# Mutations in a minibinder against HigA

The target was the killer suppression protein HigA from Planctomycetia, or possibly one domain of it.

Target sequence: MLIGYASTKLEKVCTKRKETLKALSQESAEVLPRRLEDLEAFNNLGQIPIRQTPLHFHPLREDRSGEYVIKLKGGDGIVFRPTGDFETSEDGAPILASVTKIEVVLVGNYHSND

Starting binder sequence: DRDEKERLLVRLWDETDKAYEAYWRALEARPDGDGASRRRLAEAEANFLKARERFRWLLAWLSSNS

A model of the two together, with the target as the first chain:
């Protein structure tokens, strides 16, 4: 899939090792490039495996409805949303097999905590 | 069969993650001019690239046949 970023800061965090290490725990920073490569390897979101995988790919709810996450380490994840031209079901939910472009919106702890 | 290939995919995924972690450690620990450390880095990189290629090939196969 094509991966975009919601901001220049997020792009630097995701693509420049020094910025990754500043923004994330060491264990999350080490796995982040691998998870981005995993996302890039799929042609669309519908291809992400139907079995338990290291990604733990799942939709988010409530205030992050319409966004998706894959896991890093601890409570950290890569939160992203569909972009570009994609199809929706009658409910308005994205048809994942039609999603070929995504946008990273948050990297790090996506659960609210102090 | 297909179930076996999907279990293999998860195993290769795990192996690729471990090989990448080993490569990352070798990269961080490398002193300049240390021939043994340079050999460990080159081996770790080669192991990672090979594991990643196997994983990507199997993933592409499963995606084409699903």
């Amino acid at each position: 899939m094509l991966i975009g970023y919601a901001s220049t800061k997020l792009e630097k965090v995701c693509t420049k090792r020094k910025e990754t290490l500043k923004a994330l725990s060491q264990e999350s920073a080490e796995v982040l490039p691998r998870r981005l490569e995993d996302l890039e390897a799929f042609n669309n979101l519908g291809q992400i495996p139907i079995r338990q995988t290291p990604l733990h790919f799942h939709p988010l709810r409530e205030d992050r409805s319409g966004e998706y996450v894959i896991k890093l380490k601890g409570g950290d994840g890569i939160v992203f949303r569909p972009t570009g031209d994609f199809e929706t079901s009658e409910d308005g939910a994205p048809i994942l097999a039609s999603v070929t472009k995504i946008e990273v919106v948050l990297v790090g702890n996506y659960h609210s905590n102090d | 069969d297909r179930d076996e290939k999907e279990r293999l995919l998860v195993r290769l995924w795990d192996e690729t993650d471990k090989a990448y972690e080993a490569y990352w450690r070798a990269l961080e620990a490398r002193p300049d001019g240390d021939g043994a450390s340079r050999r460990r880095l080159a081996e770790a990189e080669a192991n990672f690239l090979k594991a990643r290629e196997r994983f990507r090939w199997l993933l592409a196969w499963l995606s084409s046949n699903s």

Every structure and outcome described here was computed, and none was measured.

## Arginine 56 to lysine and leucine 59 to valine

This variant finished level with the starting design in the prediction, and neither mutation was kept. On the binder's second helix, Lys56 lost the arginine's salt bridge to target Glu37, while the smaller Val59 still rested against target Ala41 and Phe42. New contacts from the binder's Leu9 and Tyr20 may have offset the loss.

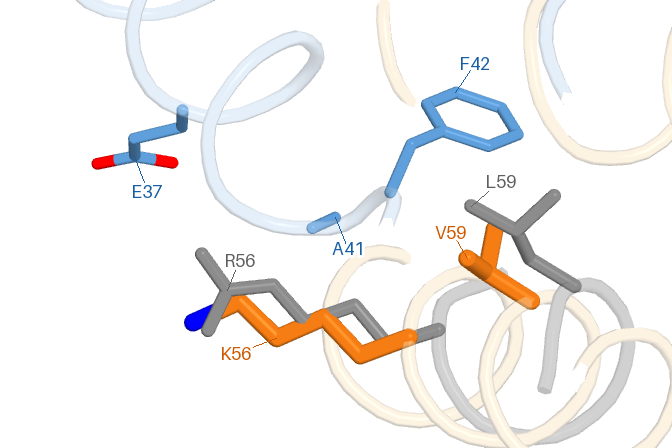
Binder positions 56 and 59 near target Glu37, Ala41 and Phe42, with old side chains gray, new ones orange and target residues blue. Only one of the repeated predictions is pictured each time, with dashes for its possible hydrogen bonds; the description keeps to bonds found in a majority of the models.

## Aspartate 17 to tyrosine, tyrosine 20 to phenylalanine, arginine 25 to glutamate and leucine 27 to valine

These first-helix mutations came out behind the running best, with no reliable placement predicted. Binder Asp17 had paired with target Arg34 and Arg35, and binder Arg25 with target Glu30. Removing one charge and reversing the other plausibly hurt, though no mutation was tested alone.

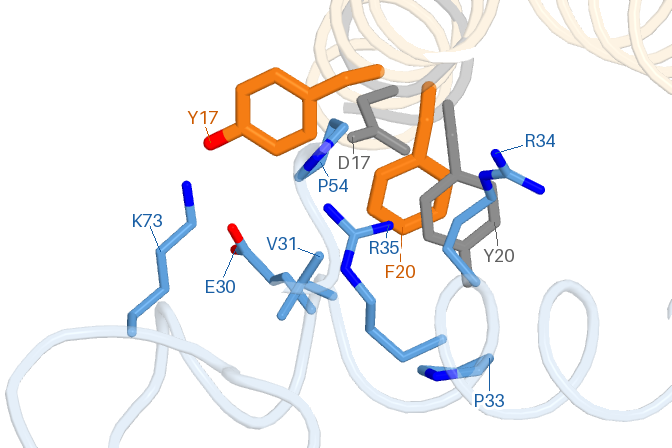
Tyrosine 17 and phenylalanine 20, overlaid on the earlier pose near target Arg34 and Arg35.

## Aspartate 17 to leucine and leucine 59 to tyrosine

The prediction put this pair behind and left its position uncertain. Leucine could not replace the aspartate's salt bridges, and tyrosine may have been too bulky beside target Ala41 and Phe42.

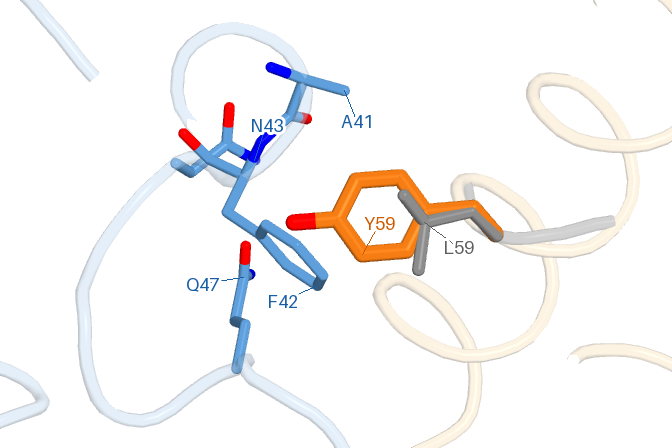
Tyrosine 59, overlaid on the earlier pose near target Ala41 and Phe42.

## Aspartate 3 to glutamine and leucine 59 to phenylalanine

The variant fell behind, without a dependable predicted pose. Binder Asp3 had made no lasting contact, so suspicion fell on the ring at 59, which may have crowded the patch that leucine fitted.

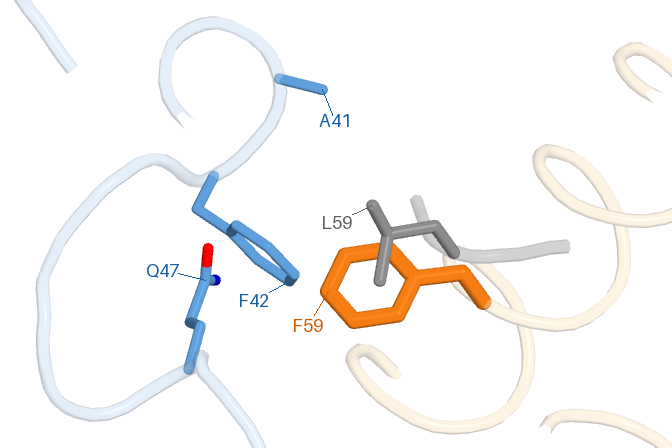
Leucine 59 to phenylalanine beside target Ala41, Phe42 and Gln47.

## Threonine 16 to serine, tyrosine 20 to phenylalanine and serine 63 to histidine

This combination trailed in the prediction and could not be placed with confidence. Binder Thr16 and Tyr20 had leaned on target Arg34, and binder Ser63 had grazed target Gln47. Those contacts did not explain the setback.

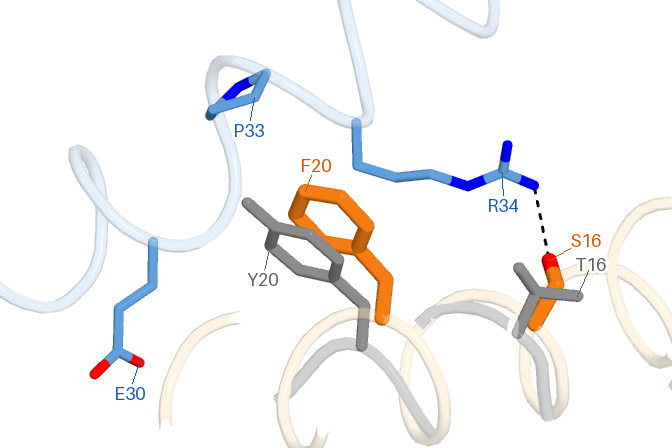
Threonine 16 to serine and tyrosine 20 to phenylalanine near target Arg34.

## Aspartate 3 to alanine, tryptophan 13 to tyrosine, tryptophan 24 to leucine and leucine 59 to valine

The predicted result was a tie, so the starting design remained the running best. On the first helix, Tyr13 kept the tryptophan's hydrogen bond to target Asp38 and added one to target Arg35, but gave up target Phe42 and Pro49. Binder Leu24 lost its predecessor's hydrogen bond to target Glu30, and Val59 touched only target Phe42. Gains and losses apparently balanced.

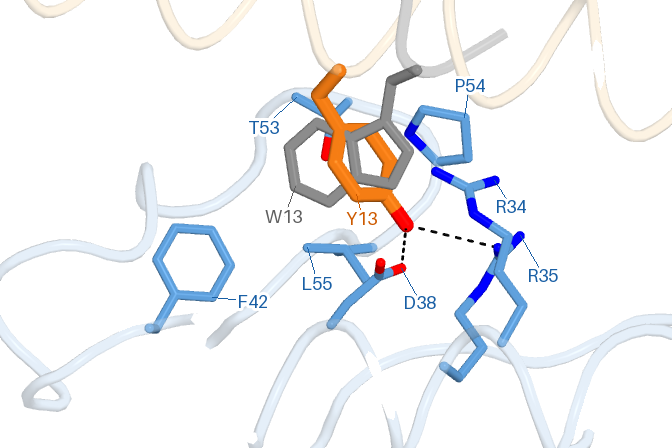
Tryptophan 13 to tyrosine among target Arg35, Asp38, Phe42 and Pro54.

## Aspartate 3 to glutamate, glutamate 28 to phenylalanine, phenylalanine 55 to leucine and arginine 56 to glutamate

These mutations came out behind, with no trustworthy pose predicted. Binder Glu28 had formed a salt bridge with target Arg17, and binder Arg56 with target Glu37. Neither replacement could do so, and an acid at 56 may have repelled Glu37.

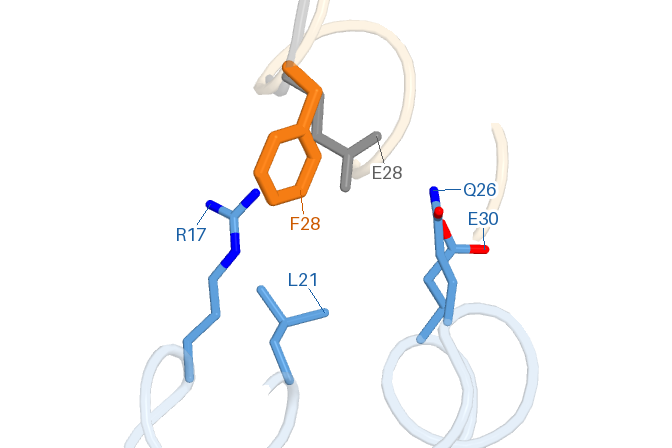
Phenylalanine 28, overlaid on the earlier pose near target Arg17 and Glu30.

## Tryptophan 13 to tyrosine, aspartate 14 to asparagine and tyrosine 20 to phenylalanine

This variant came out ahead in the prediction and became the running best. Binder Tyr13 hydrogen-bonded to target Arg35 and Asp38 while lying against the target loop from Thr53 to Leu55. Where aspartate had made no stable contact, binder Asn14 bonded to the backbone of target Gln52 and touched Thr53; unlike a carboxylate, an amide can donate a hydrogen bond. Binder Phe20 stayed on target Arg34, and Val10 gained contact with the loop. Firmer hold on that loop was a plausible shared benefit.

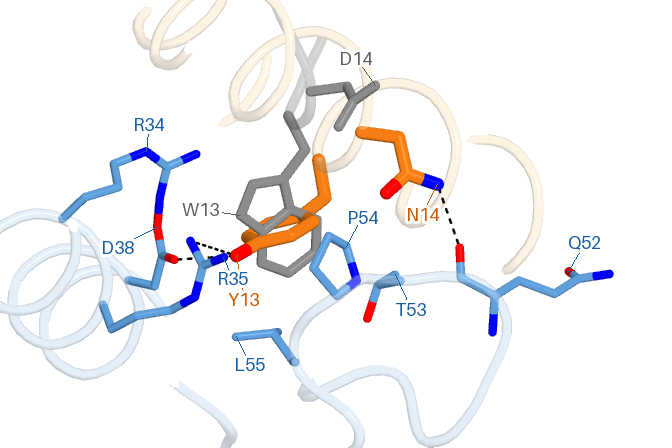
Tryptophan 13 to tyrosine and aspartate 14 to asparagine beside target Arg35, Asp38, Gln52 and Thr53.

## Leucine 9 to isoleucine, glutamate 28 to histidine, alanine 60 to arginine and serine 63 to histidine

The prediction placed this variant far ahead, and all four mutations were carried forward. Binder Ile9 settled on target Pro49, whereas leucine had only brushed target Phe42 and Gln47. His28 removed a binder acid from beside target Glu30. Late in the second helix, Arg60 grazed target Asn43, and His63 lay against it in place of serine's hydrogen bond. Better packing and less repulsion may both have helped.

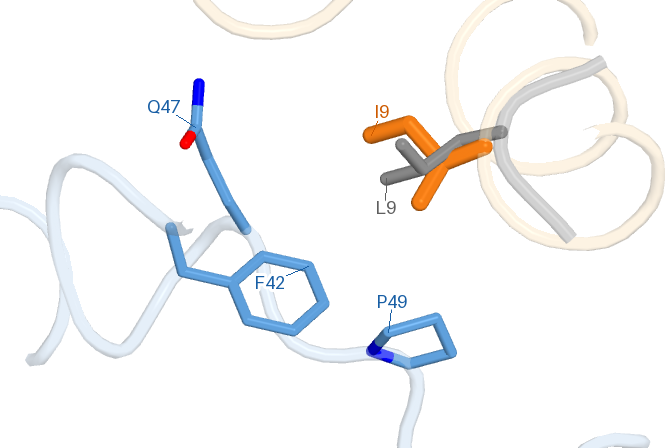
Leucine 9 to isoleucine near target Phe42, Gln47 and Pro49.

## Arginine 52 to valine and leucine 59 to isoleucine

This pair dropped far behind in the prediction. On the second helix, Val52 could not keep the salt bridge to target Glu37, and Ile59 retained target Phe42 but lost Ala41. The binder's Asn14 and Phe20 also lost their contacts, suggesting a shift across the interface that new contacts elsewhere did not repay.

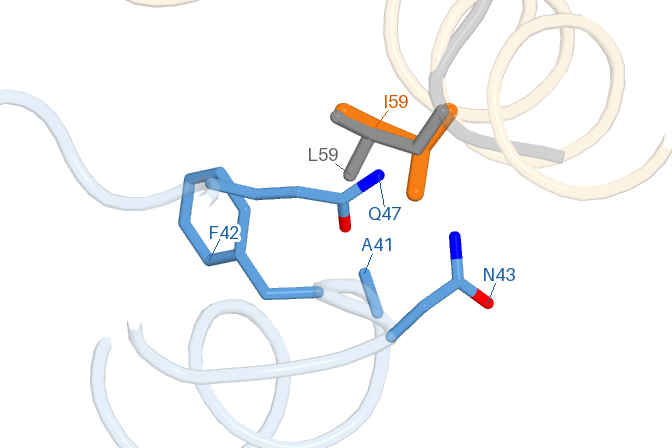
Leucine 59 to isoleucine beside target Ala41, Phe42 and Asn43.

## Glutamate 6 to alanine, asparagine 14 to aspartate, phenylalanine 55 to tyrosine and leucine 59 to arginine

The variant came out far behind, its predicted placement unresolved. It removed the binder amide that had bonded to target Gln52. Binder Phe55 and Leu59 had both covered target Phe42, a nonpolar surface that probably suited a hydroxyl and a charge poorly.

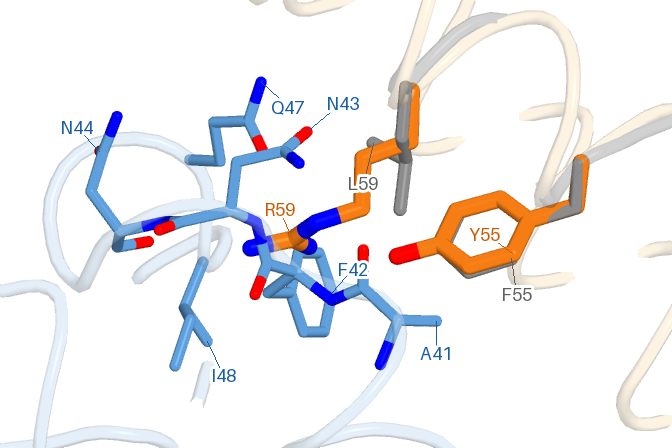
Arginine 59 and tyrosine 55, overlaid on the earlier pose near target Ala41 and Phe42.

## Phenylalanine 48 to tyrosine and arginine 56 to lysine

These second-helix mutations moved ahead in the prediction and were kept. Phenylalanine had only skimmed target Arg34, whereas Tyr48 hydrogen-bonded to target Glu37, presumably through its added hydroxyl. Binder Arg56 had by then been making only slight contacts, so lysine probably sacrificed little. The binder's Leu59 and His63 also reached target Gln47 and Asn44, respectively.

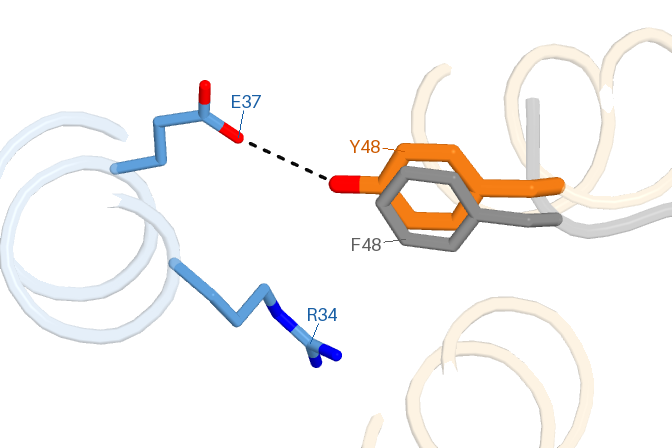
Phenylalanine 48 to tyrosine near target Arg34 and Glu37.

## Lysine 56 to asparagine and leucine 59 to phenylalanine

With no credible pose, this variant ended far behind in the prediction. Binder Lys56 had scarcely touched the target, while Leu59 had nestled against target Ala41, Phe42 and Gln47. An aromatic ring at 59 was again the likelier cause.

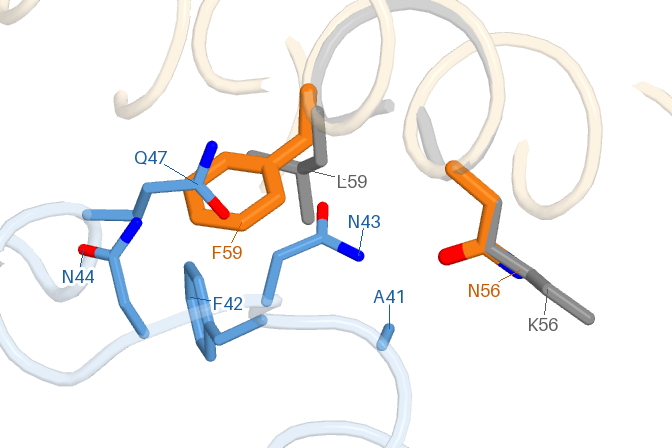
Phenylalanine 59 and asparagine 56, overlaid on the earlier pose near target Ala41, Phe42 and Gln47.

## Isoleucine 9 to methionine, tyrosine 13 to arginine, phenylalanine 20 to leucine and arginine 52 to serine

The prediction left this variant far behind and gave it no settled position. All four original residues had contacted the target. Losing the binder's central Tyr13 ring together with its Arg52 salt bridge probably weakened both helices' contributions.

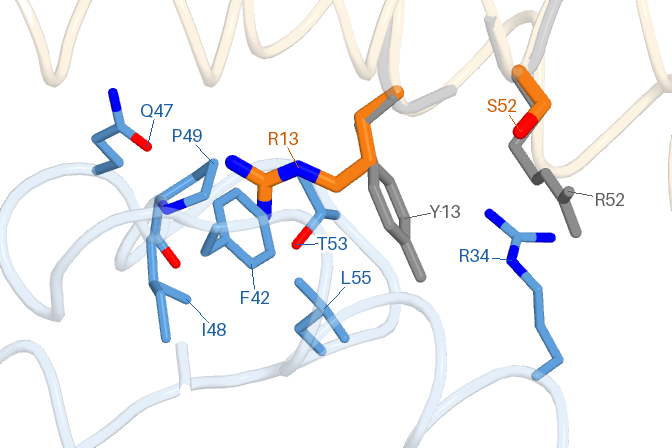
Arginine 13 and serine 52, overlaid on the earlier pose with target Arg34, Phe42, Thr53 and Leu55.

## Isoleucine 9 to valine, valine 10 to leucine, leucine 59 to aspartate and arginine 60 to proline

This set also fell far behind, lacking a reliable predicted pose. Binder Ile9 and Val10 had both met target Pro49. Beyond altering that fit, the mutations put a charge where Leu59 had covered target Phe42 and introduced a proline that may have disrupted the second helix.

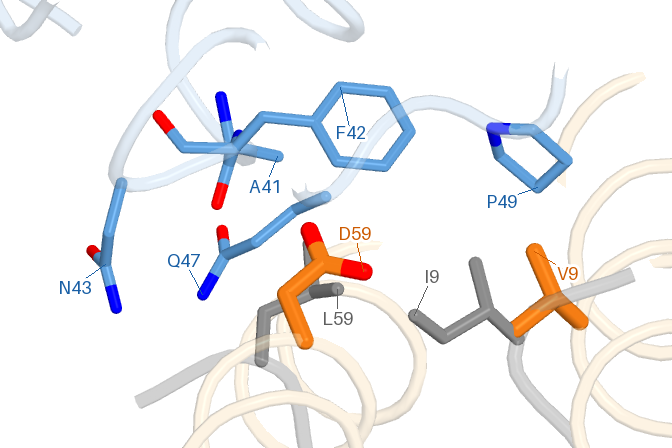
Leucine 59 to aspartate and isoleucine 9 to valine near target Phe42, Gln47 and Pro49.

## Threonine 16 to serine and tryptophan 24 to leucine

The pair came out ahead in the prediction and became the running best. Threonine had hardly reached target Arg34, but binder Ser16 hydrogen-bonded to it through both side chain and backbone. Binder Leu24 gave up the tryptophan's contact with target Glu30. The smaller residues may have let the first helix settle, since binder Asp17 gained a salt bridge to target Arg35 and Phe20 reached target Val31. Serine 16, phenylalanine 20 and histidine 63 had fallen behind together earlier, so their value evidently depended on context.

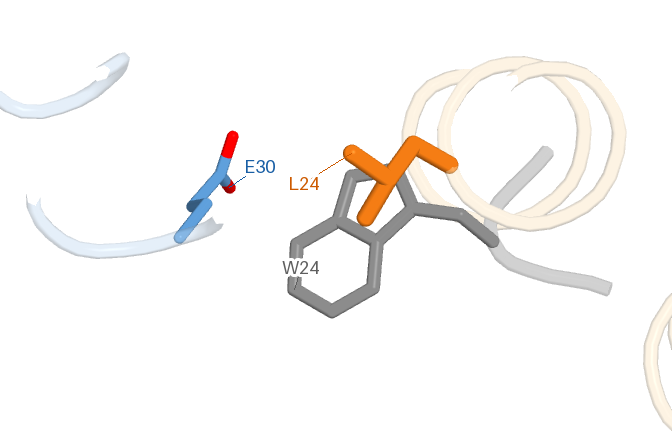
Tryptophan 24 to leucine beside target Glu30.

## Isoleucine 9 to leucine, serine 16 to glutamine, phenylalanine 20 to glutamate and histidine 63 to valine

The predicted standing was far behind the running best. Binder Glu20 formed salt bridges with target Arg35 and Lys73 but lost the ring's packing on Arg34. Binder Gln16 lost serine's bonds to that arginine, and Asn14 left the target loop. Binder Leu9 and Val63 retained their predecessors' contacts. The new charge pairs apparently could not cover the losses.

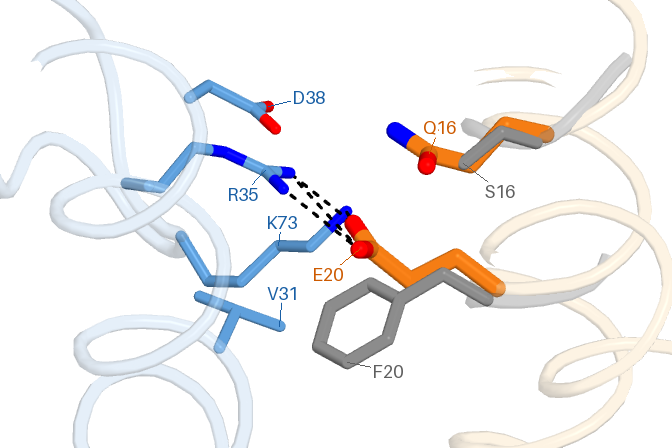
Phenylalanine 20 to glutamate and serine 16 to glutamine near target Val31, Arg35, Asp38 and Lys73, with the old binder overlaid on the new pose.

## Serine 16 to tyrosine, histidine 28 to lysine, lysine 56 to proline and histidine 63 to glutamate

This variant came out behind in the prediction. Binder Lys28 gained a salt bridge to target Glu30, and Glu63 a hydrogen bond to target Asn44. However, binder Tyr16 merely rested on target Arg34 where serine had bonded, and Asn14 again lost its contacts. Binder Pro56 touched target Ala41 but may have strained its own helix.

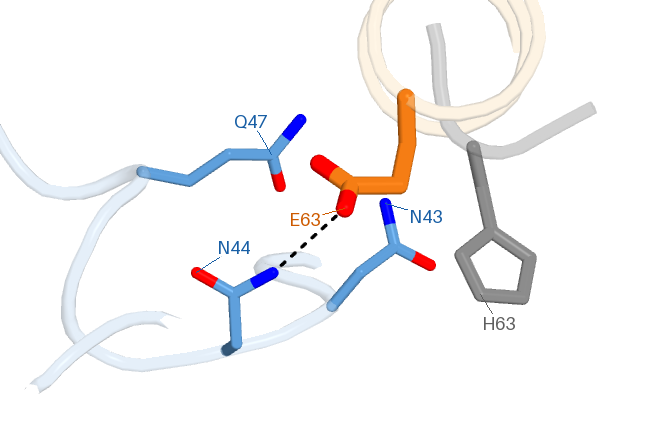
Histidine 63 to glutamate near target Asn43, Asn44 and Gln47.

## Tyrosine 13 to glutamate and phenylalanine 55 to tryptophan

The prediction put these mutations far behind. Binder Glu13 bonded to target Thr53 but lost tyrosine's contacts with target Arg34, Arg35, Asp38 and Pro54, and binder Asn14 came away too. Binder Trp55 spread from target Phe42 onto Asp38 and Ala41, which apparently did not compensate for the missing ring at 13.

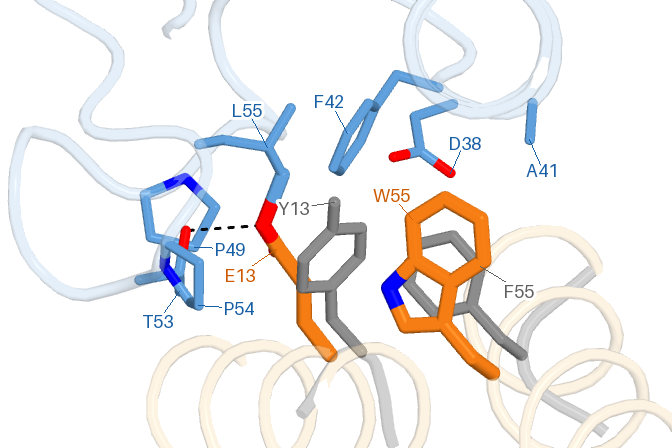
Tyrosine 13 to glutamate and phenylalanine 55 to tryptophan near target Asp38, Phe42, Thr53 and Pro54.

## What the predictions favored against HigA

The overall best design came from threonine 16 to serine and tryptophan 24 to leucine, added to the mutations kept earlier. It finished far ahead of the start, with a confidently predicted interface.

Final binder sequence: DRDEKERLIVRLYNESDKAFEAYLRALHARPDGDGASRRRLAEAEANYLKARERFKWLLRWLHSNS

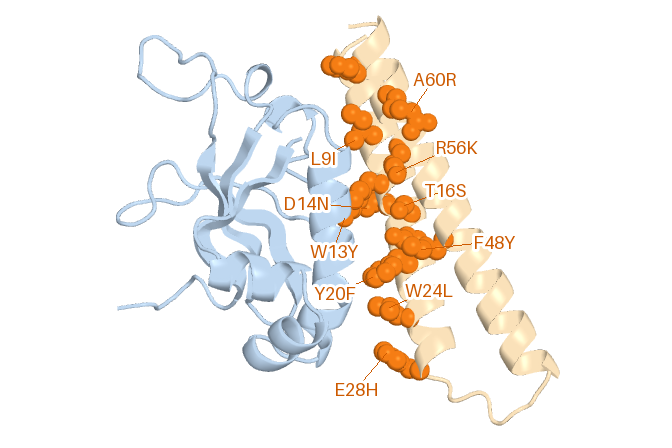
The final complex, with the target pale blue, the binder pale orange and side chains that differ from the start as orange spheres.

Because mutations came in groups, individual preferences remained inferences. On the binder's first helix, the predictions favored an aromatic hydrogen-bonding residue at 13, with tyrosine bridging target Arg35, Asp38 and the Thr53 to Leu55 loop. They favored nonpolar Ile9 and Val10 against target Pro49, and an amide at 14 for the backbone of target Gln52. Around target Arg34 and Arg35, the preferred binder residues were a small hydroxyl at 16, an acid at 17 and a ring at 20. Binder Glu21 paired with target Lys73, and histidine rather than an acid faced target Glu30 from position 28.

On the second helix, the predictions favored Arg52 for target Glu37, Tyr48 beside target Arg34, Phe55 and a medium aliphatic residue at 59 over target Phe42, and His63 against target Asn43. They argued against charges at 13, aromatic or charged residues at 59, helical prolines, and giving up the salt bridges at 17 and 52 or the hydrogen bond at 14.